Q: The target is a YbjQ family protein from Desulfovibrionaceae: MFFLLGGNSEKKARKAEKKQRRKSGELTERAREIFMAGRFPVVTTHEVEGRRIAKVLGLVCCRGFDSEETFFGMACRAMNKGAQAIVGYNENVAFHPDGSKYFSCYGTAVMFEYDPNERDALPLMLQHRFRSMQDDGQGDEDVF

The starting design is a 64-residue minibinder: SLYDILANMPPEQFKKFYDMVHDEYMERKRKSGGSKKAKEAYRRLLRAMYKIAEMYPGIELKRD

Backbone model:
């Protein structure tokens, strides 16, 4: 009797997990598109030429076994915080005793001062989420 | 989360984004046949941003 009650809850949990995985994948793909278009600076210096930093959002870090996935993981996390760039970028490679590599990518996520003359005056991921509300009538129901 | 983005936005960017959301909400409210879910989502976002704006002295935000 009580194991039958768990069936509907488990099915709802699986549907919610699948929906969240799809949304996460869409955001990751959008972050990759933004970076590959050259619209999200990642620099080793403490500043981005031609832009003034208005807000330091803090450290973003990603670790993994694939350098490209680790890098884009860091960038995606920064964009999901509203970042417009990463400054102070650095990376480390560590070796496991078996010879495999372990990558760490990190930097400081920032937002720029508003400049209406800039093509990318507002955070691009924020605009993506806003436009997604416009296109399908579905908002981010878990905003807050 | 979106709250974290909004709470950390510099004031000028925040106001610009608020105006964009507000204009979209008012347009959808005026039109017939629009999605009720979309209108509610924009309204919830505007109310959340208005509460966050209480932390920014001198920002004037549109209501209604």
């Amino acid at each position: 009797m009580f194991f039958l009650l768990g069936g509907n809850s488990e099915k709802k949990a699986r549907k919610a997990e699948k929906k969240q995985r799809r949304k996460s994948g869409e955001l990751t793909e959008r972050a990759r598109e933004i970076f590959m278009a050259g619209r999200f600076p990642v620099v080793t210096t403490h500043e981005v030429e031609g832009r003034r930093i208005a807000k330091v959002l803090g450290l973003v870090c990603c670790r993994g076994f694939d350098s490209e996935e680790t890098f884009f993981g860091m960038a995606c996390r920064a964009m999901n915080k509203g970042a417009q760039a990463i400054v102070g970028y650095n990376e480390n490679v560590a070796f496991h005793p078996d010879g495999s590599k372990y990558f760490s990518c990190y930097g400081t996520a920032v937002m720029f001062e508003y400049d209406p003359n800039e093509r990318d005056a507002l955070p691009l991921m924020l605009q993506h989420r806003f436009r997604s509300m416009q296109d399908d009538g579905q908002g981010d129901e878990d905003v807050f | 989360s979106l709250y974290d983005i909004l709470a950390n936005m510099p004031p000028e960017q925040f106001k610009k984004f608020y105006d964009m959301v507000h204009d979209e909400y008012m347009e959808r409210k005026r039109k017939s046949g629009g999605s009720k879910k979309a209108k509610e989502a924009y309204r919830r976002l505007l109310r959340a941003m208005y509460k966050i704006a209480e932390m920014y002295p001198g920002i004037e935000l549109k209501r209604d």

How does it sit on the target?

A: It uses three helices. In the second, binder Gln13 hydrogen-bonds to target Gln84 and the Phe112 backbone, while binder Phe17, Met20, Val21 and Glu24 gather around target Phe130. The first helix reaches target Lys55, Lys81 and Arg129, and the third meets target Phe130, Met133, Gln134 and Phe144. All structures and binding effects here are model predictions, so experiments might show otherwise.

Q: What does I5F+Y42L do?

A: It is expected to hurt greatly. Binder Ile5, in the first helix, rests against target Asn80, Lys81, Gly82 and Leu126. Binder Tyr42, in the third, covers target Phe130, Met133 and Gln134. The variant cannot be placed reliably, and either added bulk at position 5 or the lost ring at 42 could be responsible.

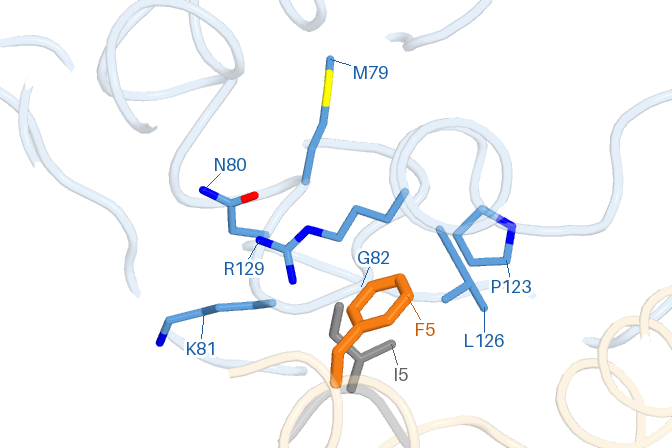
Binder I5F near target Asn80, Lys81, Gly82 and Leu126, with the old side chain gray, the new one orange and target residues blue. Here and below, any dashes link polar atoms that lie close in one sampled model; a bond that most other predictions lack is treated as absent in the text.

Q: How does Q13E+A48R fare?

A: It badly underperforms the starting design in silico, and its position on the target is uncertain. Glutamate removes the hydrogen-bond donor of binder Gln13, while arginine puts a long, charged chain where the third helix's small Ala48 meets target Phe144. This variant cannot separate the two effects.

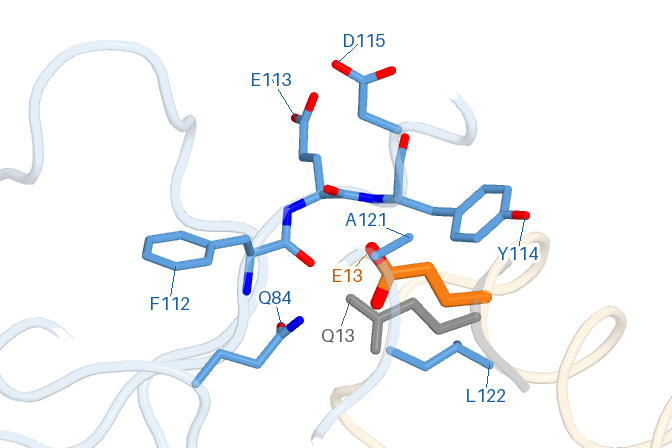
Binder Q13E, laid onto the earlier design's pose, near target Gln84, Phe112 and Tyr114.

Q: And Q13R+V21S?

A: This pair is predicted to be harmful. Arginine is probably too long to reproduce the hydrogen bonds of binder Gln13, and serine offers target Phe130 less nonpolar surface than binder Val21 does. Both are inferences, since no dependable bound structure emerges.

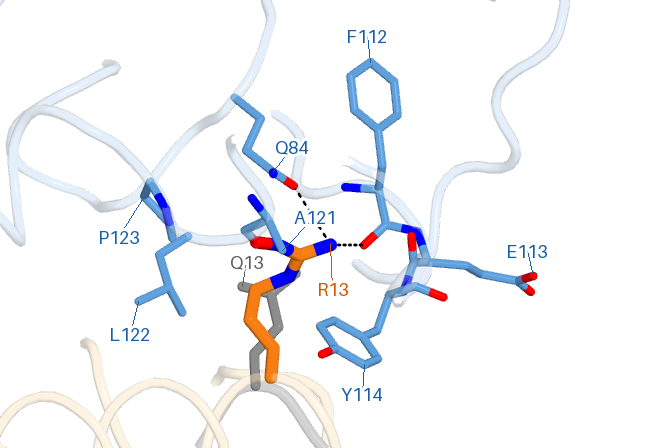
Binder Q13R beside target Gln84, Phe112, Tyr114 and Leu122.

Q: What about E24W?

A: It is expected to reduce affinity sharply. Binder Glu24 lies against target Phe130 and hydrogen-bonds to target Gln134. The new contacts are unresolved, but a broad, rigid tryptophan may fit poorly where a flexible chain with a polar tip serves both neighbours.

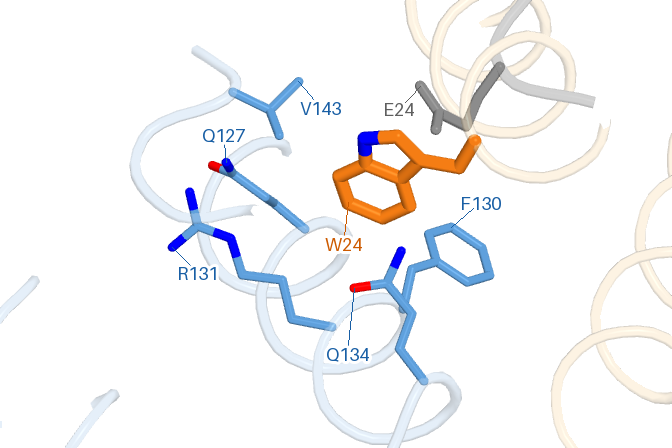
Binder E24W near target Phe130, Arg131 and Gln134.

Q: What happens with Q13E alone?

A: The replacement is predicted to be very harmful even without A48R, and leaves no reliable placement. Glutamate has nearly the shape of glutamine, but cannot donate a hydrogen bond to a backbone carbonyl such as that of target Phe112. Tucking a charge beside target Tyr114 and Leu122 may add to the cost.

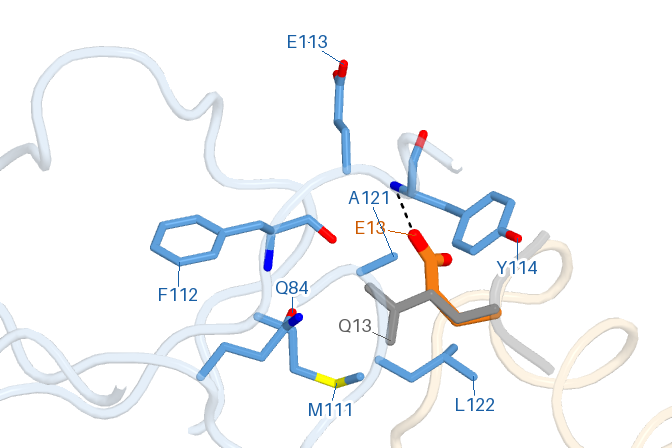
Binder Q13E among target Gln84, Phe112, Tyr114 and Leu122.

Q: How does F17Y+A38I compare?

A: It underperforms by a wide margin in silico. Binder Phe17 sits against target Leu126 and Phe130, an oily patch that may not welcome a hydroxyl. Binder Ala38, in the third helix, only grazes target Met133 and Gly137, though isoleucine might crowd them. Without a trustworthy structure, the cause stays open.

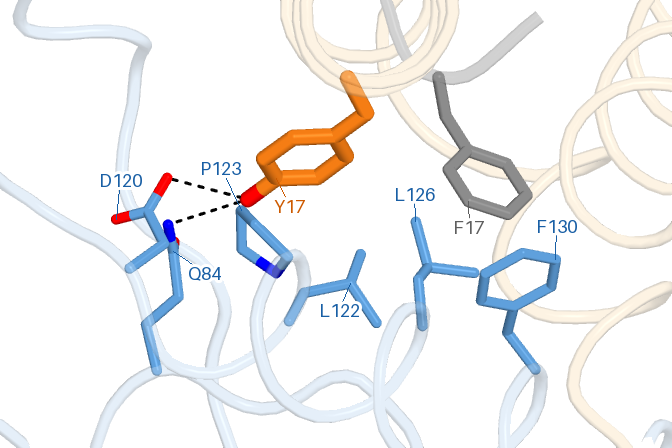
Binder F17Y near target Leu122, Leu126 and Phe130.

Q: And Q13R by itself?

A: It is expected to hurt severely, with no settled binding arrangement. Either charge at binder position 13 thus fares poorly, suggesting that target Gln84 and the Phe112 backbone prefer a neutral amide of glutamine's length. The contacts do not explain why the loss is milder alongside V21S.

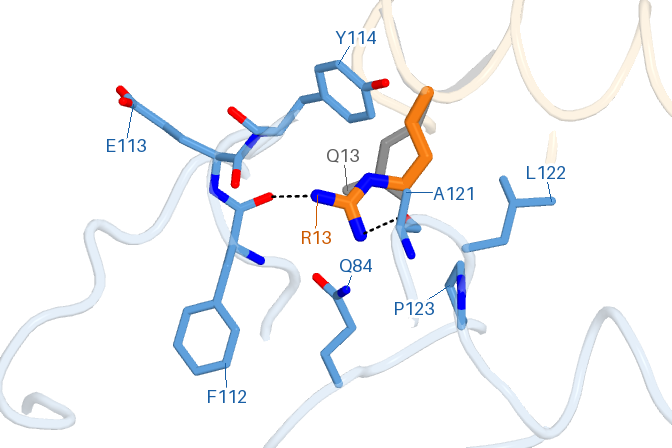
Binder Q13R with target Gln84, Phe112 and Tyr114.

Q: What does K15L+K16R+E24R do?

A: Together these second-helix replacements are expected to help, and the variant succeeds the starting design as the running best. Binder position 15 has no lasting target contact either way, and Arg16 leans on target Tyr114 as lysine does. Binder Arg24 lies along target Phe130 and Gln134, without glutamate's hydrogen bond. Leucine may favor the helix, but no single replacement can take the credit.

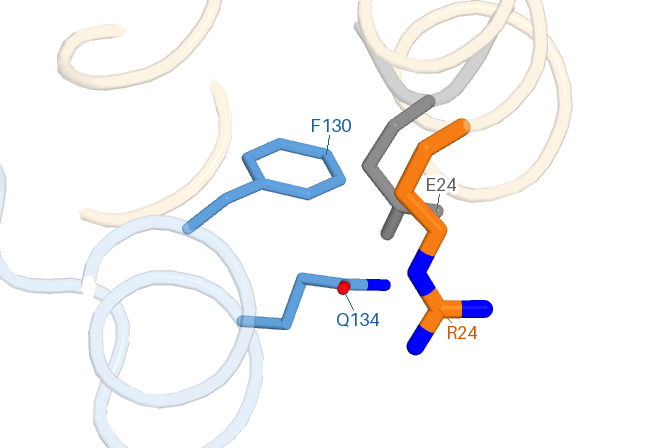
Binder E24R beside target Phe130 and Gln134.

Q: What if Y42F is added to that?

A: It is predicted to be harmless but no real gain, so it is not kept. Binder Phe42 retains tyrosine's contacts with target Phe130 and Gln134, though not Met133. The hydroxyl appears dispensable here.

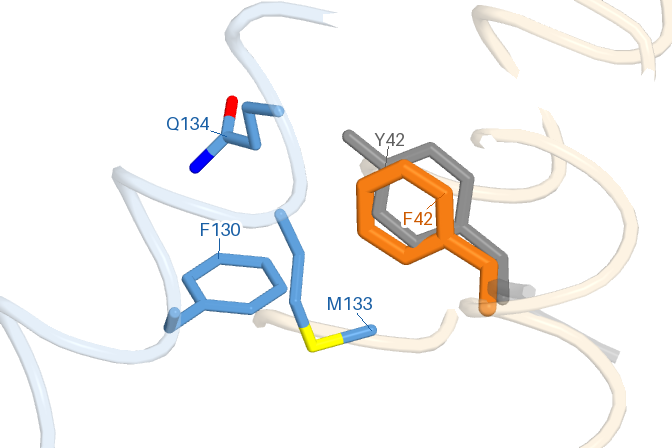
Binder Y42F near target Phe130, Met133 and Gln134.

Q: How about Y3E+K37E?

A: The pair is expected to reduce affinity. Binder Tyr3, in the first helix, brushes target Asp142 and Val143, whereas Glu3 holds no contact. In the third helix, binder position 37 still skims target Gly137 but loses Gln138. Binder Leu2 also leaves target Val143. This end of the target is rich in acidic residues, so it may repel the added glutamates.

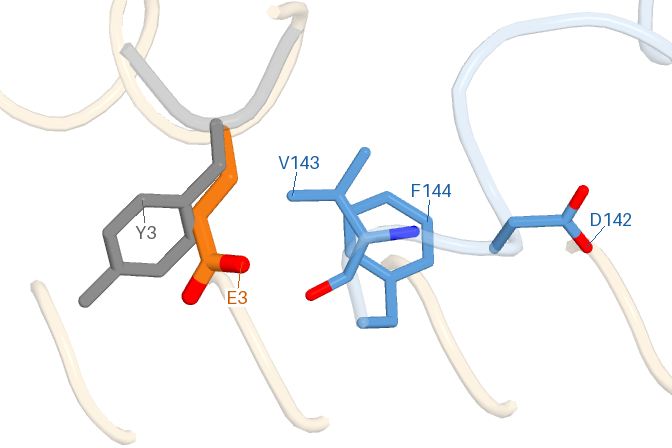
Binder Y3E near target Asp142, Val143 and Phe144.

Q: What comes of R16K+L46M?

A: This variant outperforms the running best in silico, and both replacements carry forward. The restored binder Lys16 meets target Tyr114 just as arginine does, and position 46, in the third helix, has no persistent target contact with either side chain. Binder Lys37 now settles against target Gly137, perhaps through a small helix adjustment, but the contacts give no clear explanation.

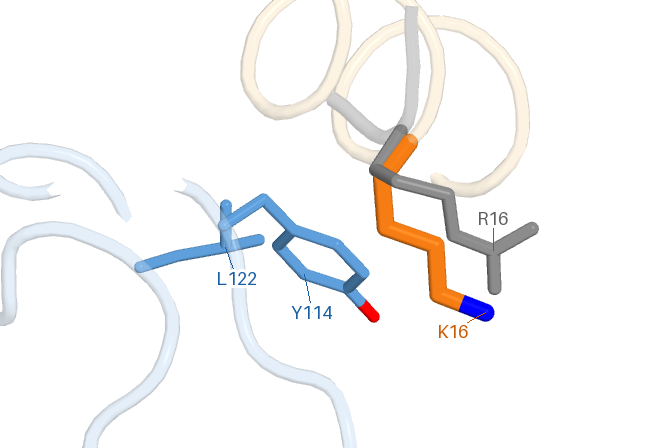
Binder R16K beside target Tyr114 and Leu122.

Q: And K16D?

A: Aspartate is predicted to be very harmful, leaving the binder without a credible placement. Lysine and arginine both offer target Tyr114 a long chain with a positive tip, which suits an aromatic ring. Aspartate is short, negative and a poor helix former, and any of these could matter.

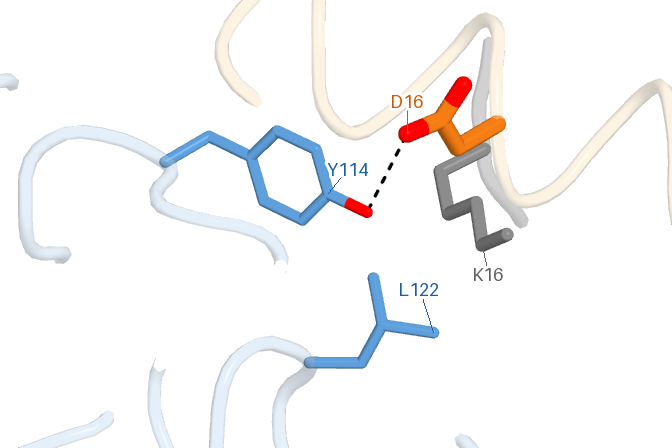
Binder K16D beside target Tyr114 and Leu122.

Q: What does Y56K do?

A: It is expected to enhance affinity, and joins the running best. Binder position 56 lies in a loop where neither residue consistently touches the target, so contacts do not explain the gain. Lysine may simply suit that loop better.

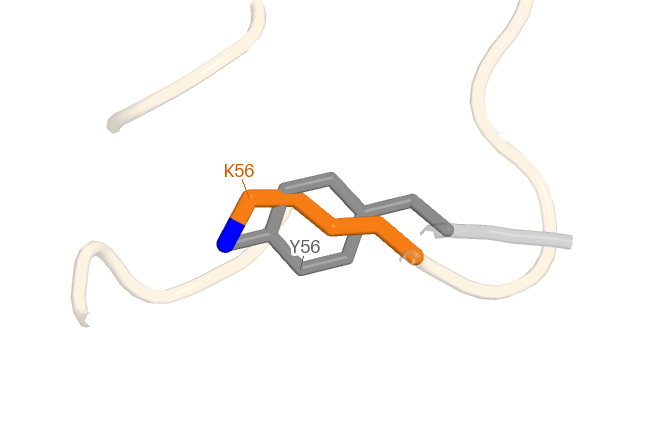
Binder Y56K, with no target residue close enough to be drawn.

Q: How does N8W+Y42N turn out?

A: It is expected to hurt greatly. In the first helix, binder Asn8 touches target Lys55 and Leu57, while Trp8 touches target Lys55 and Met111. Binder Asn42 keeps only target Met133, losing Phe130 and the hydrogen bond that tyrosine makes to the Gln134 backbone in the running best.

The whole binder shifts. Its Leu2 trades target Val143 for Met125 and Leu126, its Ile5 gains target Pro123, and its Met9 and Pro10 lose target Met111 and Ala54, respectively. A need for a ring at binder position 42 would also fit the Y42L and Y42F variants, but Trp8 could contribute.

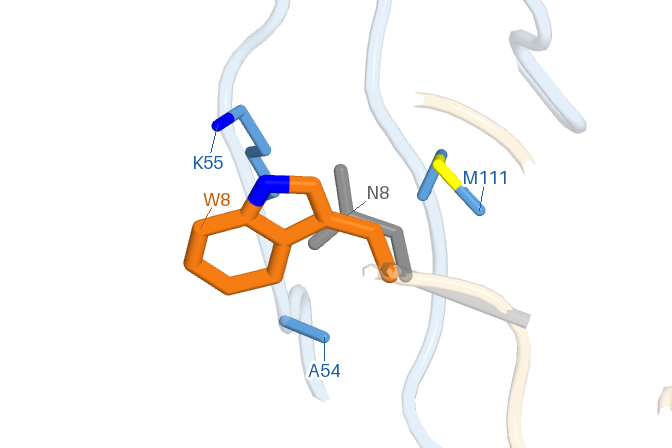
Binder N8W near target Ala54, Lys55 and Met111, with the old binder laid onto the new pose.

Q: What about R24E+Y42F?

A: The combination is predicted to be helpful and becomes the running best. Binder Glu24 touches target Phe130 and Gln134 and hydrogen-bonds to the latter, as Arg24 also does by this stage. Binder Phe42 gives up the backbone hydrogen bond but lies against target Phe130, Met133 and Gln134, and binder Ala41 gains target Gly137 and Asp140. Y42F alone makes little difference in an earlier design, so the benefit may come from Glu24, the pairing or the changed background.

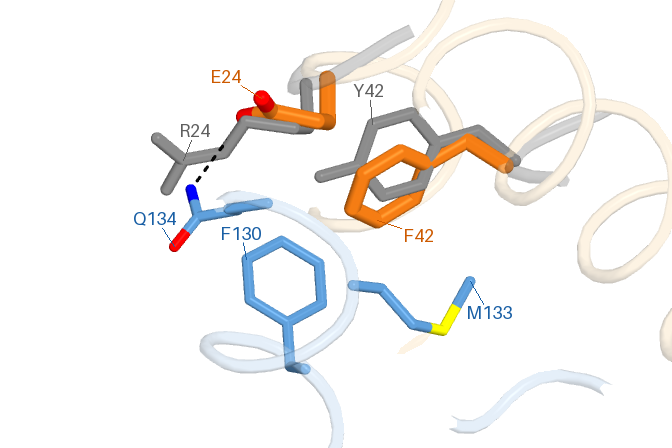
Binder Y42F and R24E around target Phe130, Met133 and Gln134.

Q: And F17L+E24R+A48G?

A: A large reduction in affinity is expected. Binder Leu17 keeps target Phe130 but loses Leu126, and binder Gly48, lacking alanine's methyl group, hardly reaches target Phe144. Binder Arg24 still touches target Gln134, but loses that hydrogen bond and the Phe130 contact, and approaches the like charge of target Arg131.

Elsewhere, binder Leu2, Ile5 and Met20 gain target Phe130, Leu126 and Gln127, respectively, while binder Ile5, Asn8 and Met9 lose target Gly82, Leu57 and Leu126. Since earlier running bests tolerate Arg24, thinner packing at binder positions 17 and 48 plausibly shares the blame.

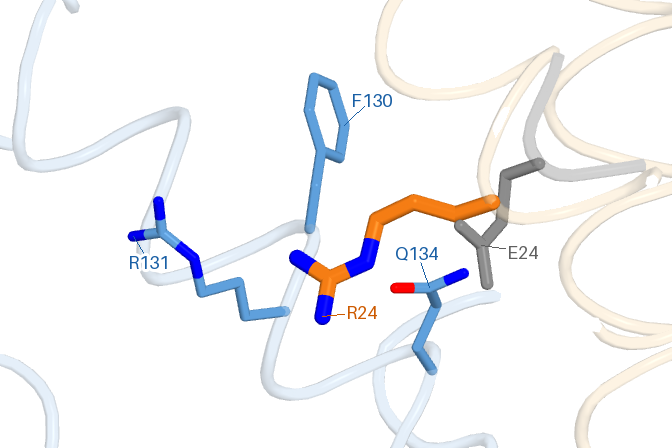
Binder E24R near target Phe130, Arg131 and Gln134.

Q: Which design is best overall?

A: The one carrying K15L+Y42F+L46M+Y56K, which far outperforms the start in silico and has a confidently predicted interface: SLYDILANMPPEQFLKFYDMVHDEYMERKRKSGGSKKAKEAFRRLMRAMYKIAEMKPGIELKRD

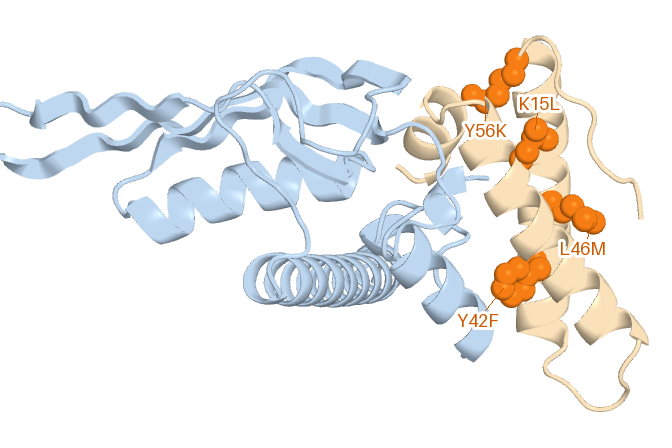
The whole final complex, with the target pale blue, the binder pale orange and the side chains changed by K15L+Y42F+L46M+Y56K as orange spheres.

Q: What does this target want from a binder?

A: The predictions favor a nonpolar cluster around target Leu126, Phe130 and Met133, supplied by binder Phe17, Met20, Val21, Leu45 and an aromatic ring at 42. Beside it, they favor glutamine at binder position 13 for target Gln84 and the Phe112 backbone, and lysine or arginine at 16 for target Tyr114. Binder position 24 suits a flexible polar chain that reaches target Gln134, with glutamate in the best design and arginine tolerated. Positions without direct contact can matter too, as binder Lys56 suggests.

The clearest things to avoid in the binder are glutamate or arginine at 13, aspartate at 16 and tryptophan at 24. Less certainly, because these replacements come in combinations, the predictions favor keeping Ile5, Phe17 and Ala48, retaining the ring at 42, and adding no negative charge near the target's acidic tail.